# Mutating a minibinder against a GIY-YIG domain-containing protein

Target sequence, from an Actinomycetes GIY-YIG domain-containing protein: MAFTYILECADGSYYVGSTTDLERRVAQHAAGEGAAYTRRRRPVKLAWSMQMDSIAEAYYLEKKLQGWSRAKRRCVVEGRYADLKSNMKE

Starting minibinder, 94 residues: ENEEEIEKMNPDEIVDKLIELLARVENGEFDEEVQDIMRKVIMAYVKILFKERGLEDDYEKKEKIKKAIEKMSPAELKQAAQKVILYIFVKDFQ

Backbone model:
């Protein structure tokens, strides 16, 4: 059991990650113990998550989402899949 | 829309249908009819994946997945639909 997740940082930017323990990982980020990127941009909040069958699959989706534009990641966070489809045609 | 038409959907049609169904869910329309259509559309994508991998004849594994989809709670089903949409997008749009 694993998760792909997106945090919204204080500056409005997004951080994409993957983990086997979502609650613990989010707490690590909130405490400044997660990553340099999120530490410098606290407070952070969990904006989106998706349970995956394995950590390998969670990591695959993480890397794909990291390669997407901010606009596409925002569509994911906001659940705007019709708009996401339109953005995929850029 | 009947099961035969759903089974013939290509990935773009599957995405469009799932987006439509998810919009209905957001408007409070998540009864057994909508759930049943959603399960069939998700299974149509599973069958496409099996065909692409040369596994069309693995009836036992397909049946196990179908039963798992049938056992999904409404929340799990909604998430499965979203996952299918994202998988199609990441596969087709690097």
């Amino acid at each position: 059991m694993a998760f792909t997740y997106i945090l919204e940082c204080a500056d409005g930017s997004y951080y994409v990650g993957s983990t086997t323990d979502l609650e613990r990982r989010v707490a690590q980020h909130a405490a400044g113990e997660g990553a340099a990127y999120t530490r410098r941009r606290r407070p952070v909040k969990l904006a989106w998550s998706m349970q995956m069958d394995s950590i390998a699959e969670a990591y695959y989706l993480e890397k794909k989402l990291q390669g997407w534009s901010r606009a596409k990641r925002r569509c994911v966070v906001e659940g705007r899949y019709a708009d996401l489809k339109s953005n995929m045609k850029e | 829309e009947n099961e035969e038409e759903i089974e013939k959907m290509n990935p773009d049609e599957i995405v469009d249908k799932l987006i439509e169904l998810l919009a209905r869910v957001e408007n409070g329309e998540f009864d057994e009819e909508v759930q049943d259509i959603m399960r069939k559309v998700i299974m149509a994508y599973v069958k496409i994946l099996f065909k692409e991998r040369g596994l069309e004849d693995d009836y036992e594994k397909k049946e196990k997945i179908k039963k798992a989809i049938e056992k999904m709670s409404p929340a799990e089903l909604k998430q499965a639909a979203q996952k299918v949409i994202l998988y199609i997008f990441v596969k087709d749009f690097q």

The site on the target combines strand residues W48, M50 and M52, loop residue W68, and helical residues including K64, Y81, A82, L84, K85 and M88. Binder helix 5 lies across these surfaces, while helix 2 approaches the target's Y81, A82 and K85.

All structures and outcomes here come from computation, not measurement. Each mutant is made from and compared with the working design, the best so far. Mutations always refer to the binder.

## 1. D12->M + I19->K

In binder helix 2, D12 forms a salt bridge with target K85, and I19 rests against target Y81, A82 and K85. In this mutant, predicted recognition of the target is far poorer.

No reliable bound structure emerges. Removing an acid and adding a lysine beside the target's own lysine may turn attraction into repulsion. The starting design is kept.

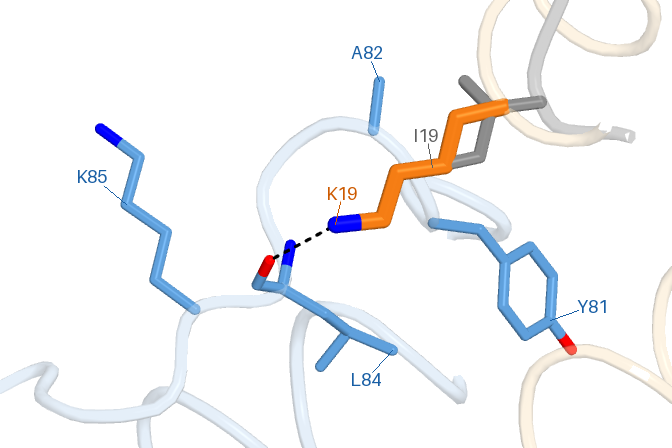
I19->K beside target Y81, A82, L84 and K85, with the old side chain gray, the new one orange and target residues blue. Here and below, any dashes link polar atoms that lie close in one sampled model; the text counts only contacts that most of the models share.

## 2. D31->S + L55->I + I85->L

Binder loop residues D31 and L55 have no lasting contact with the target, while I85 in helix 5 touches target Y81. With these mutations in place, predicted binding is about the same as for the working design.

The loop positions stay uninvolved, binder L85 still meets target Y81, and binder V15 gains contact with target K85. Leucine, an isomer of isoleucine, appears to cover the ring equally well. The mutations are not retained.

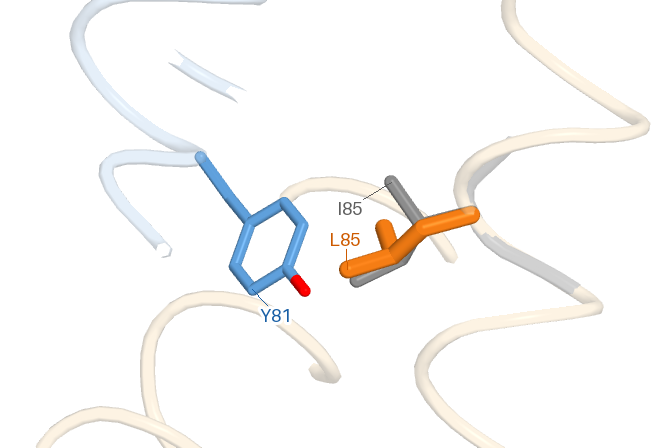
I85->L beside target Y81.

## 3. D16->E + F93->N

Binder D16 in helix 2 pairs with target K85, and F93 in helix 5 lies against target M88. This mutant is predicted to bind more weakly than the working design.

Binder E16 keeps the salt bridge and leans on the lysine, but binder D12 loses its own bridge. N93 still reaches target M88, although a small amide offers methionine less nonpolar surface than a phenyl ring does. Either effect could contribute, and the mutant is dropped.

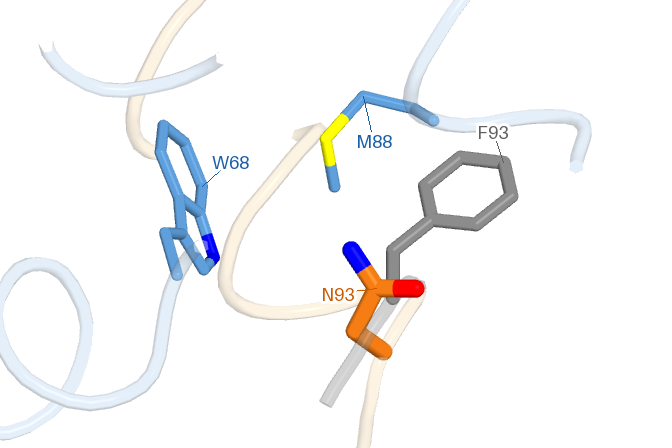
F93->N with target W68 and M88.

## 4. I19->K + L22->G + Q79->L

Binder I19 and L22 both touch target Y81, while Q79 in helix 5 grazes target S49, M50 and Q51. Relative to the working design, these mutations make a much poorer predicted binder.

The complex cannot be modelled with confidence. Lysine brings charge into a largely nonpolar contact, and glycine removes a side chain and tends to destabilize helices, so helix 2 may lose its seat. None is kept.

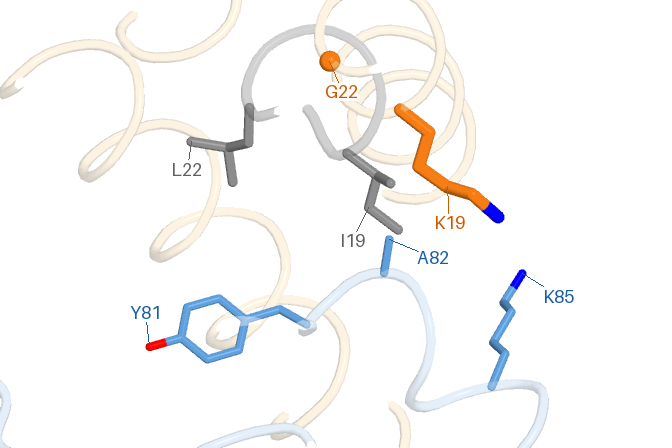
I19->K + L22->G near target Y81, A82 and K85.

## 5. F89->R + V90->Y + Q94->E

Binder F89 sits among target W68, L84, K85 and M88. Its neighbor V90 meets target K64 and W68, and the terminal Q94 brushes K64. Introducing these mutations sharply decreases predicted affinity.

The binder's placement becomes uncertain. Arginine would put a positive charge in a hydrophobic patch beside target K85, and tyrosine may be too bulky for the valine's space. The starting design remains in use.

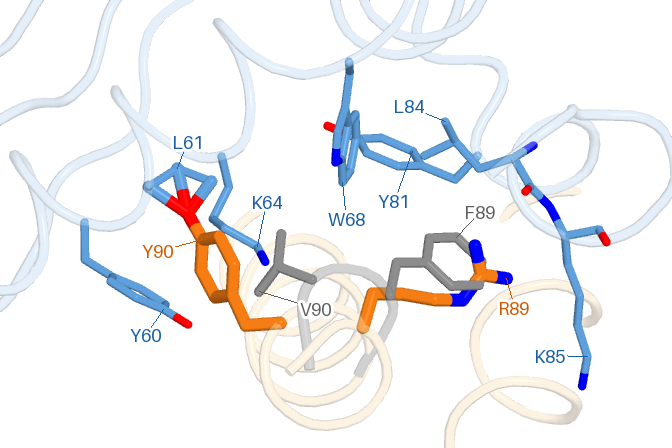
F89->R + V90->Y with target Y60, L61, K64, W68, Y81, L84 and K85.

## 6. E26->K + Y87->F

Binder E26 in helix 2 makes no steady contact, and Y87 in helix 5 touches target M52. In this mutant, predicted recognition of the target is better.

Binder F87 now reaches target E57, Y60 and L61 as well as M52, while K26 only skims target E78 and G79. Binder K83 trades a hydrogen bond to the backbone of target Q51 for a salt bridge with E57. Losing the hydroxyl plausibly lets the ring settle deeper, although K26 may also help near the acidic E78. Both mutations enter the working design.

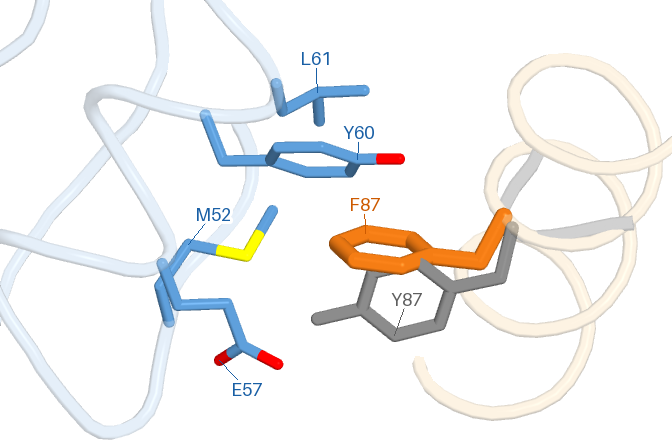
Y87->F with target M52, E57, Y60 and L61.

## 7. V15->L + I19->M + K83->P

Binder V15 lightly touches target K85, and I19 meets target Y81 and A82. Binder K83 lies along target M50 and M52 and forms salt bridges with D53 and E57. With these mutations in place, predicted binding is much weaker than for the working design.

No dependable complex is obtained. Proline cannot form those bridges and is likely to distort helix 5, though the helix 2 mutations may share responsibility. The working design stands.

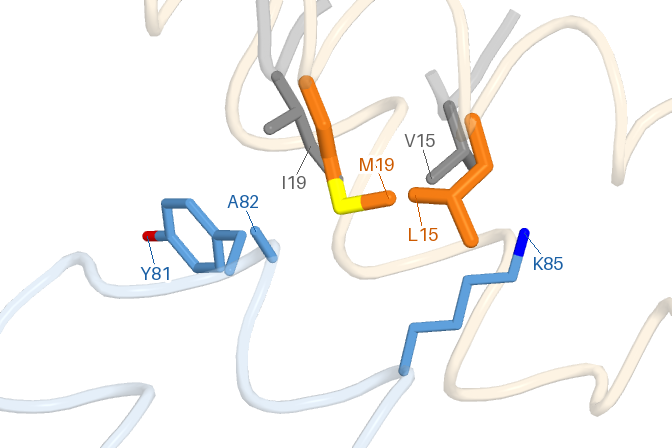
I19->M + V15->L near target Y81, A82 and K85.

## 8. Q79->F + V90->M + F93->M

In the working design, Q79 touches target M50, V90 meets target Y60, K64 and W68, and F93 covers target M88. This mutant is predicted to bind far more weakly.

Binder F79 hardly reaches target M50, M90 shifts to target Y60, L61 and K64, and M93 adds target W68. Meanwhile, binder K83 loses target E57, and F87 loses both E57 and Y60. The longer side chain at 90 may displace its neighbors, so that new contacts come at the cost of established ones. The mutant is discarded.

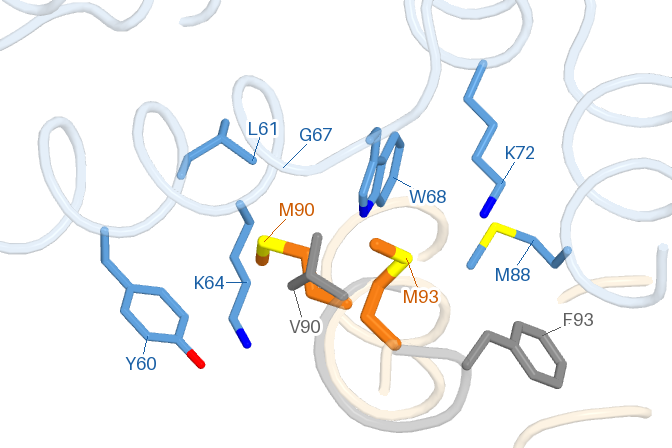
V90->M + F93->M with target Y60, L61, K64, W68 and M88.

## 9. K83->E + F89->W + F93->H

Binder K83 pairs with target D53 and E57, while F89 and F93 flank target M88. Relative to the working design, these mutations give a far poorer predicted binder.

The prediction yields no trustworthy arrangement. Glutamate at 83 would face target acids, tryptophan may overfill the space at 89, and histidine makes 93 more polar. These effects cannot be separated, and nothing is carried forward.

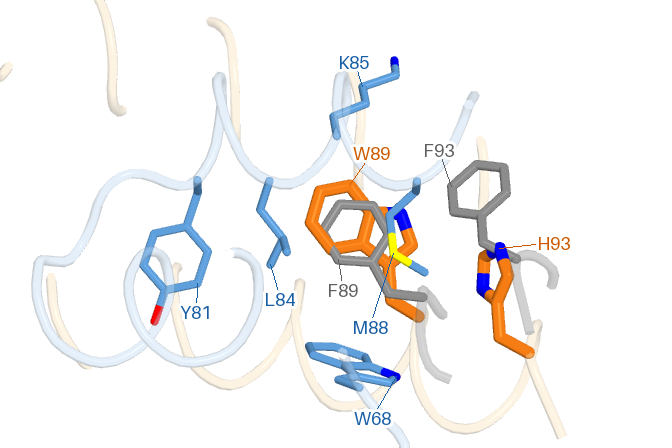
F89->W + F93->H with target W68, Y81, L84, K85 and M88.

## 10. Q79->E + L86->N + F87->H

Binder Q79 touches target M50, L86 nestles against target W48, M50 and W68, and F87 spans target M52, E57, Y60 and L61. Introducing these mutations greatly decreases predicted affinity.

The binding geometry is unresolved. Polar groups at 86 and 87 would have to shed water to enter a mostly hydrophobic surface, probably with little in return. The working design is unchanged.

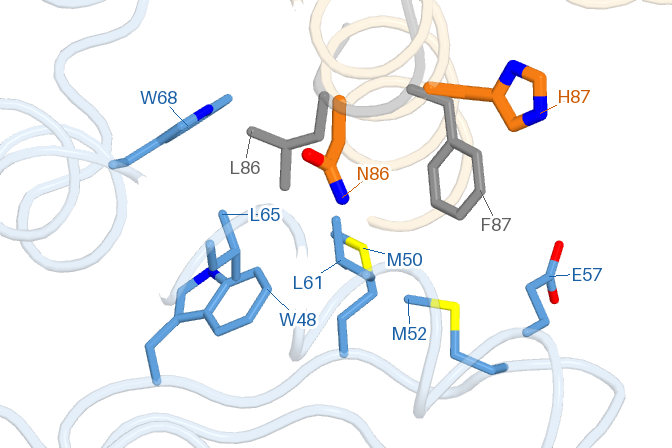
L86->N + F87->H, laid onto the working design's pose, with target W48, M50, M52, E57, L61 and W68.

## 11. Q82->Y + K83->Y

Binder Q82 in helix 5 touches target Y81, and K83 bridges to target D53 and E57. In this mutant, predicted recognition of the target is much poorer.

Binder Y82 still meets target Y81, and Y83 rests on target M50 and M52 without salt bridges. Binder L22 loses target Y81, and F87 loses target M52 and E57. Lost charge pairing and crowding by the rings are both plausible causes. Neither mutation is kept.

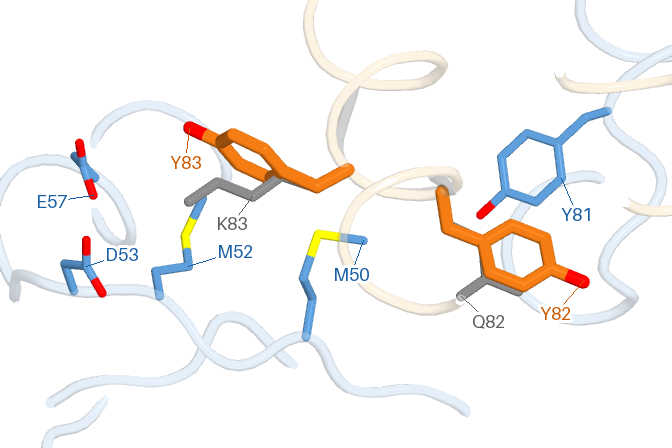
K83->Y + Q82->Y with target M50, M52, D53, E57 and Y81.

## 12. I19->F + K83->L

Binder I19 sits against target Y81 and A82, while K83 combines methionine contacts with salt bridges. With these mutations in place, predicted binding is far weaker than for the working design.

No convincing bound model results. Leucine could imitate the lysine's hydrocarbon stem but not its charge, and phenylalanine may fit poorly at 19. The mutant is set aside.

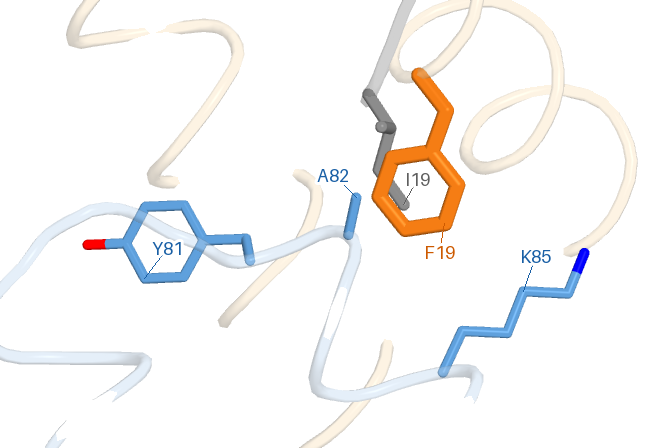
I19->F beside target Y81, A82 and K85.

## 13. K83->H + I85->Y + F87->W

Binder K83 and F87 both engage target M52 and E57, and I85 touches target Y81. This mutant is predicted to bind much more weakly than the working design.

Binder H83 retains only target M50, and W87 only target E57 and Y60. Binder Y85 touches target Y81 and hydrogen bonds to its backbone, but binder L22 loses that tyrosine. The binder's D12 salt bridge and a hydrogen bond from its Q94 to target K64 also disappear. Such scattered losses suggest that the rings shift the whole binder. None is adopted.

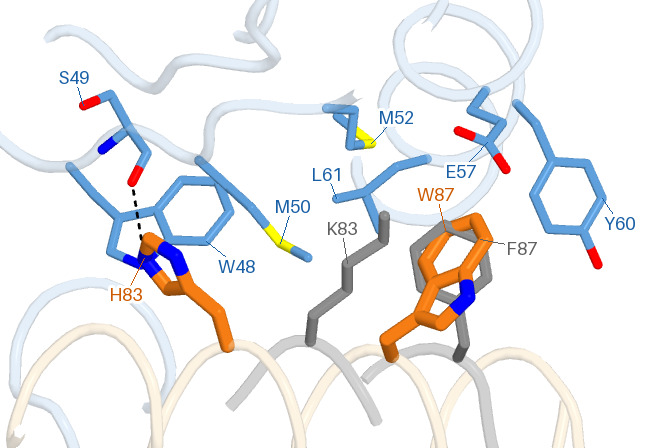
F87->W + K83->H with target W48, M50, M52, E57, Y60 and L61.

## 14. I19->M + K26->Q + F87->L

Binder I19 meets target Y81 and A82, K26 skims target E78 and G79, and F87 lies between target M52 and the helix bearing Y60. Relative to the working design, these mutations produce a much poorer predicted binder.

Binder M19 keeps the isoleucine's partners and adds target K85, but Q26 disengages and L87 only grazes target M52. Binder D12, L22 and K83 lose target K85, Y81 and E57, respectively. Leucine may be too small to replace the ring at 87, though the other mutations could contribute. The working design is retained.

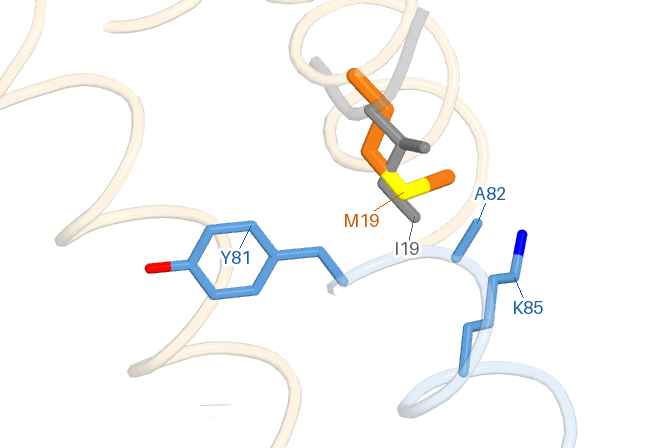
I19->M beside target Y81, A82 and K85.

## 15. Q82->A + F89->L + V90->A

Binder Q82 touches target Y81, F89 meets target W68, L84, K85 and M88, and V90 meets target Y60, K64 and W68. Introducing these mutations increases predicted affinity.

Binder A82 keeps target Y81, L89 keeps target L84, K85 and M88, and A90 keeps only target K64. Binder V15 now rests against target K85. The contacts alone do not explain the gain. Smaller, helix-favoring residues may let helix 5 seat more comfortably, consistent with the poor results of mutants enlarged at these positions. All three join the working design.

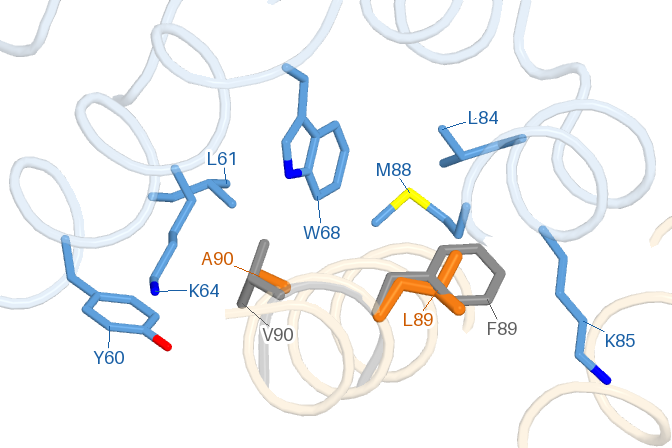
F89->L + V90->A with target Y60, L61, K64, W68, L84, K85 and M88.

## 16. D12->E + L49->V

Binder D12 pairs with target K85, while L49 in helix 3 has no persistent target contact. In this mutant, predicted recognition of the target is intact, about equal to that of the working design.

Binder E12 reaches target K89 as well as K85, V49 stays out of contact, and binder V15 loses target K85. An added salt bridge, if exposed to water, may be worth little. The mutations are not retained.

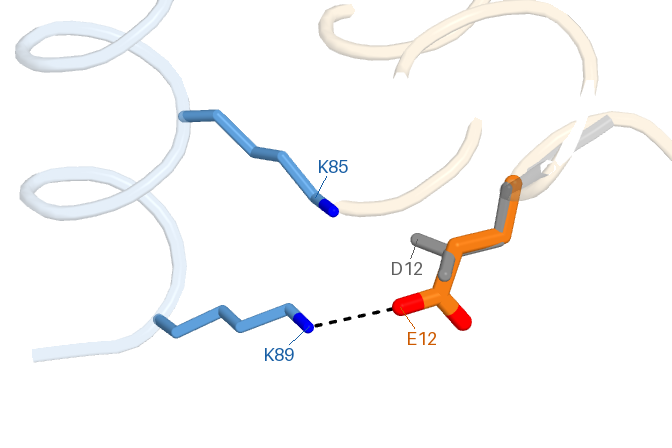
D12->E with target K85 and K89.

## The resulting design

The best design overall is mutant 15, which carries E26->K + Q82->A + Y87->F + F89->L + V90->A. It has a confidently modelled interface and is predicted to bind better than the starting design.

Final sequence: ENEEEIEKMNPDEIVDKLIELLARVKNGEFDEEVQDIMRKVIMAYVKILFKERGLEDDYEKKEKIKKAIEKMSPAELKQAAAKVILFILAKDFQ

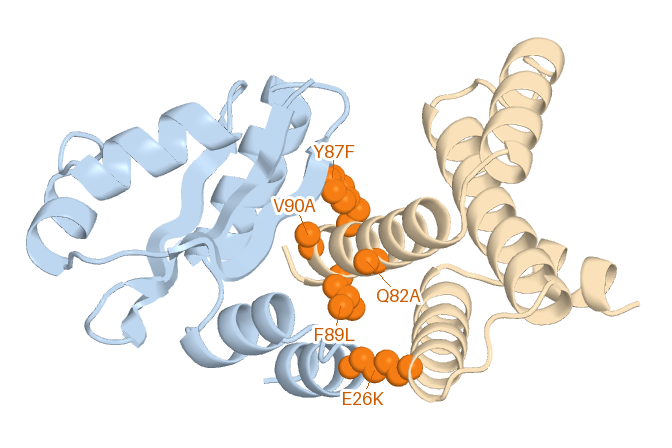
The final complex, with the target pale blue, the binder pale orange and side chains that differ from the start as orange spheres.

## What this target wants from a binder

Because mutations come in groups, preferences at individual positions are inferences. On binder helix 5, the predictions favor phenylalanine at 87 against target M52, Y60 and L61, and lysine at 83 for target D53 and E57. They favor leucine at 86 against target W48 and M50, leucine at 89 against target L84 and M88, and phenylalanine at 93 over M88. Alanine suits 82 and 90, and either isoleucine or leucine serves at 85.

On binder helix 2, the predictions favor acids at 12 and 16 for target K85, with I19 and L22 covering target Y81. Lysine at 26 accompanies an improvement but makes only marginal contact.

The predictions disfavor replacing binder K83 or I19, placing polar groups in the hydrophobic contacts, adding bulk at 82, 87, 89 or 90, and putting glycine or proline in the interface helices. A close fit with matched charges appears to matter more than larger side chains.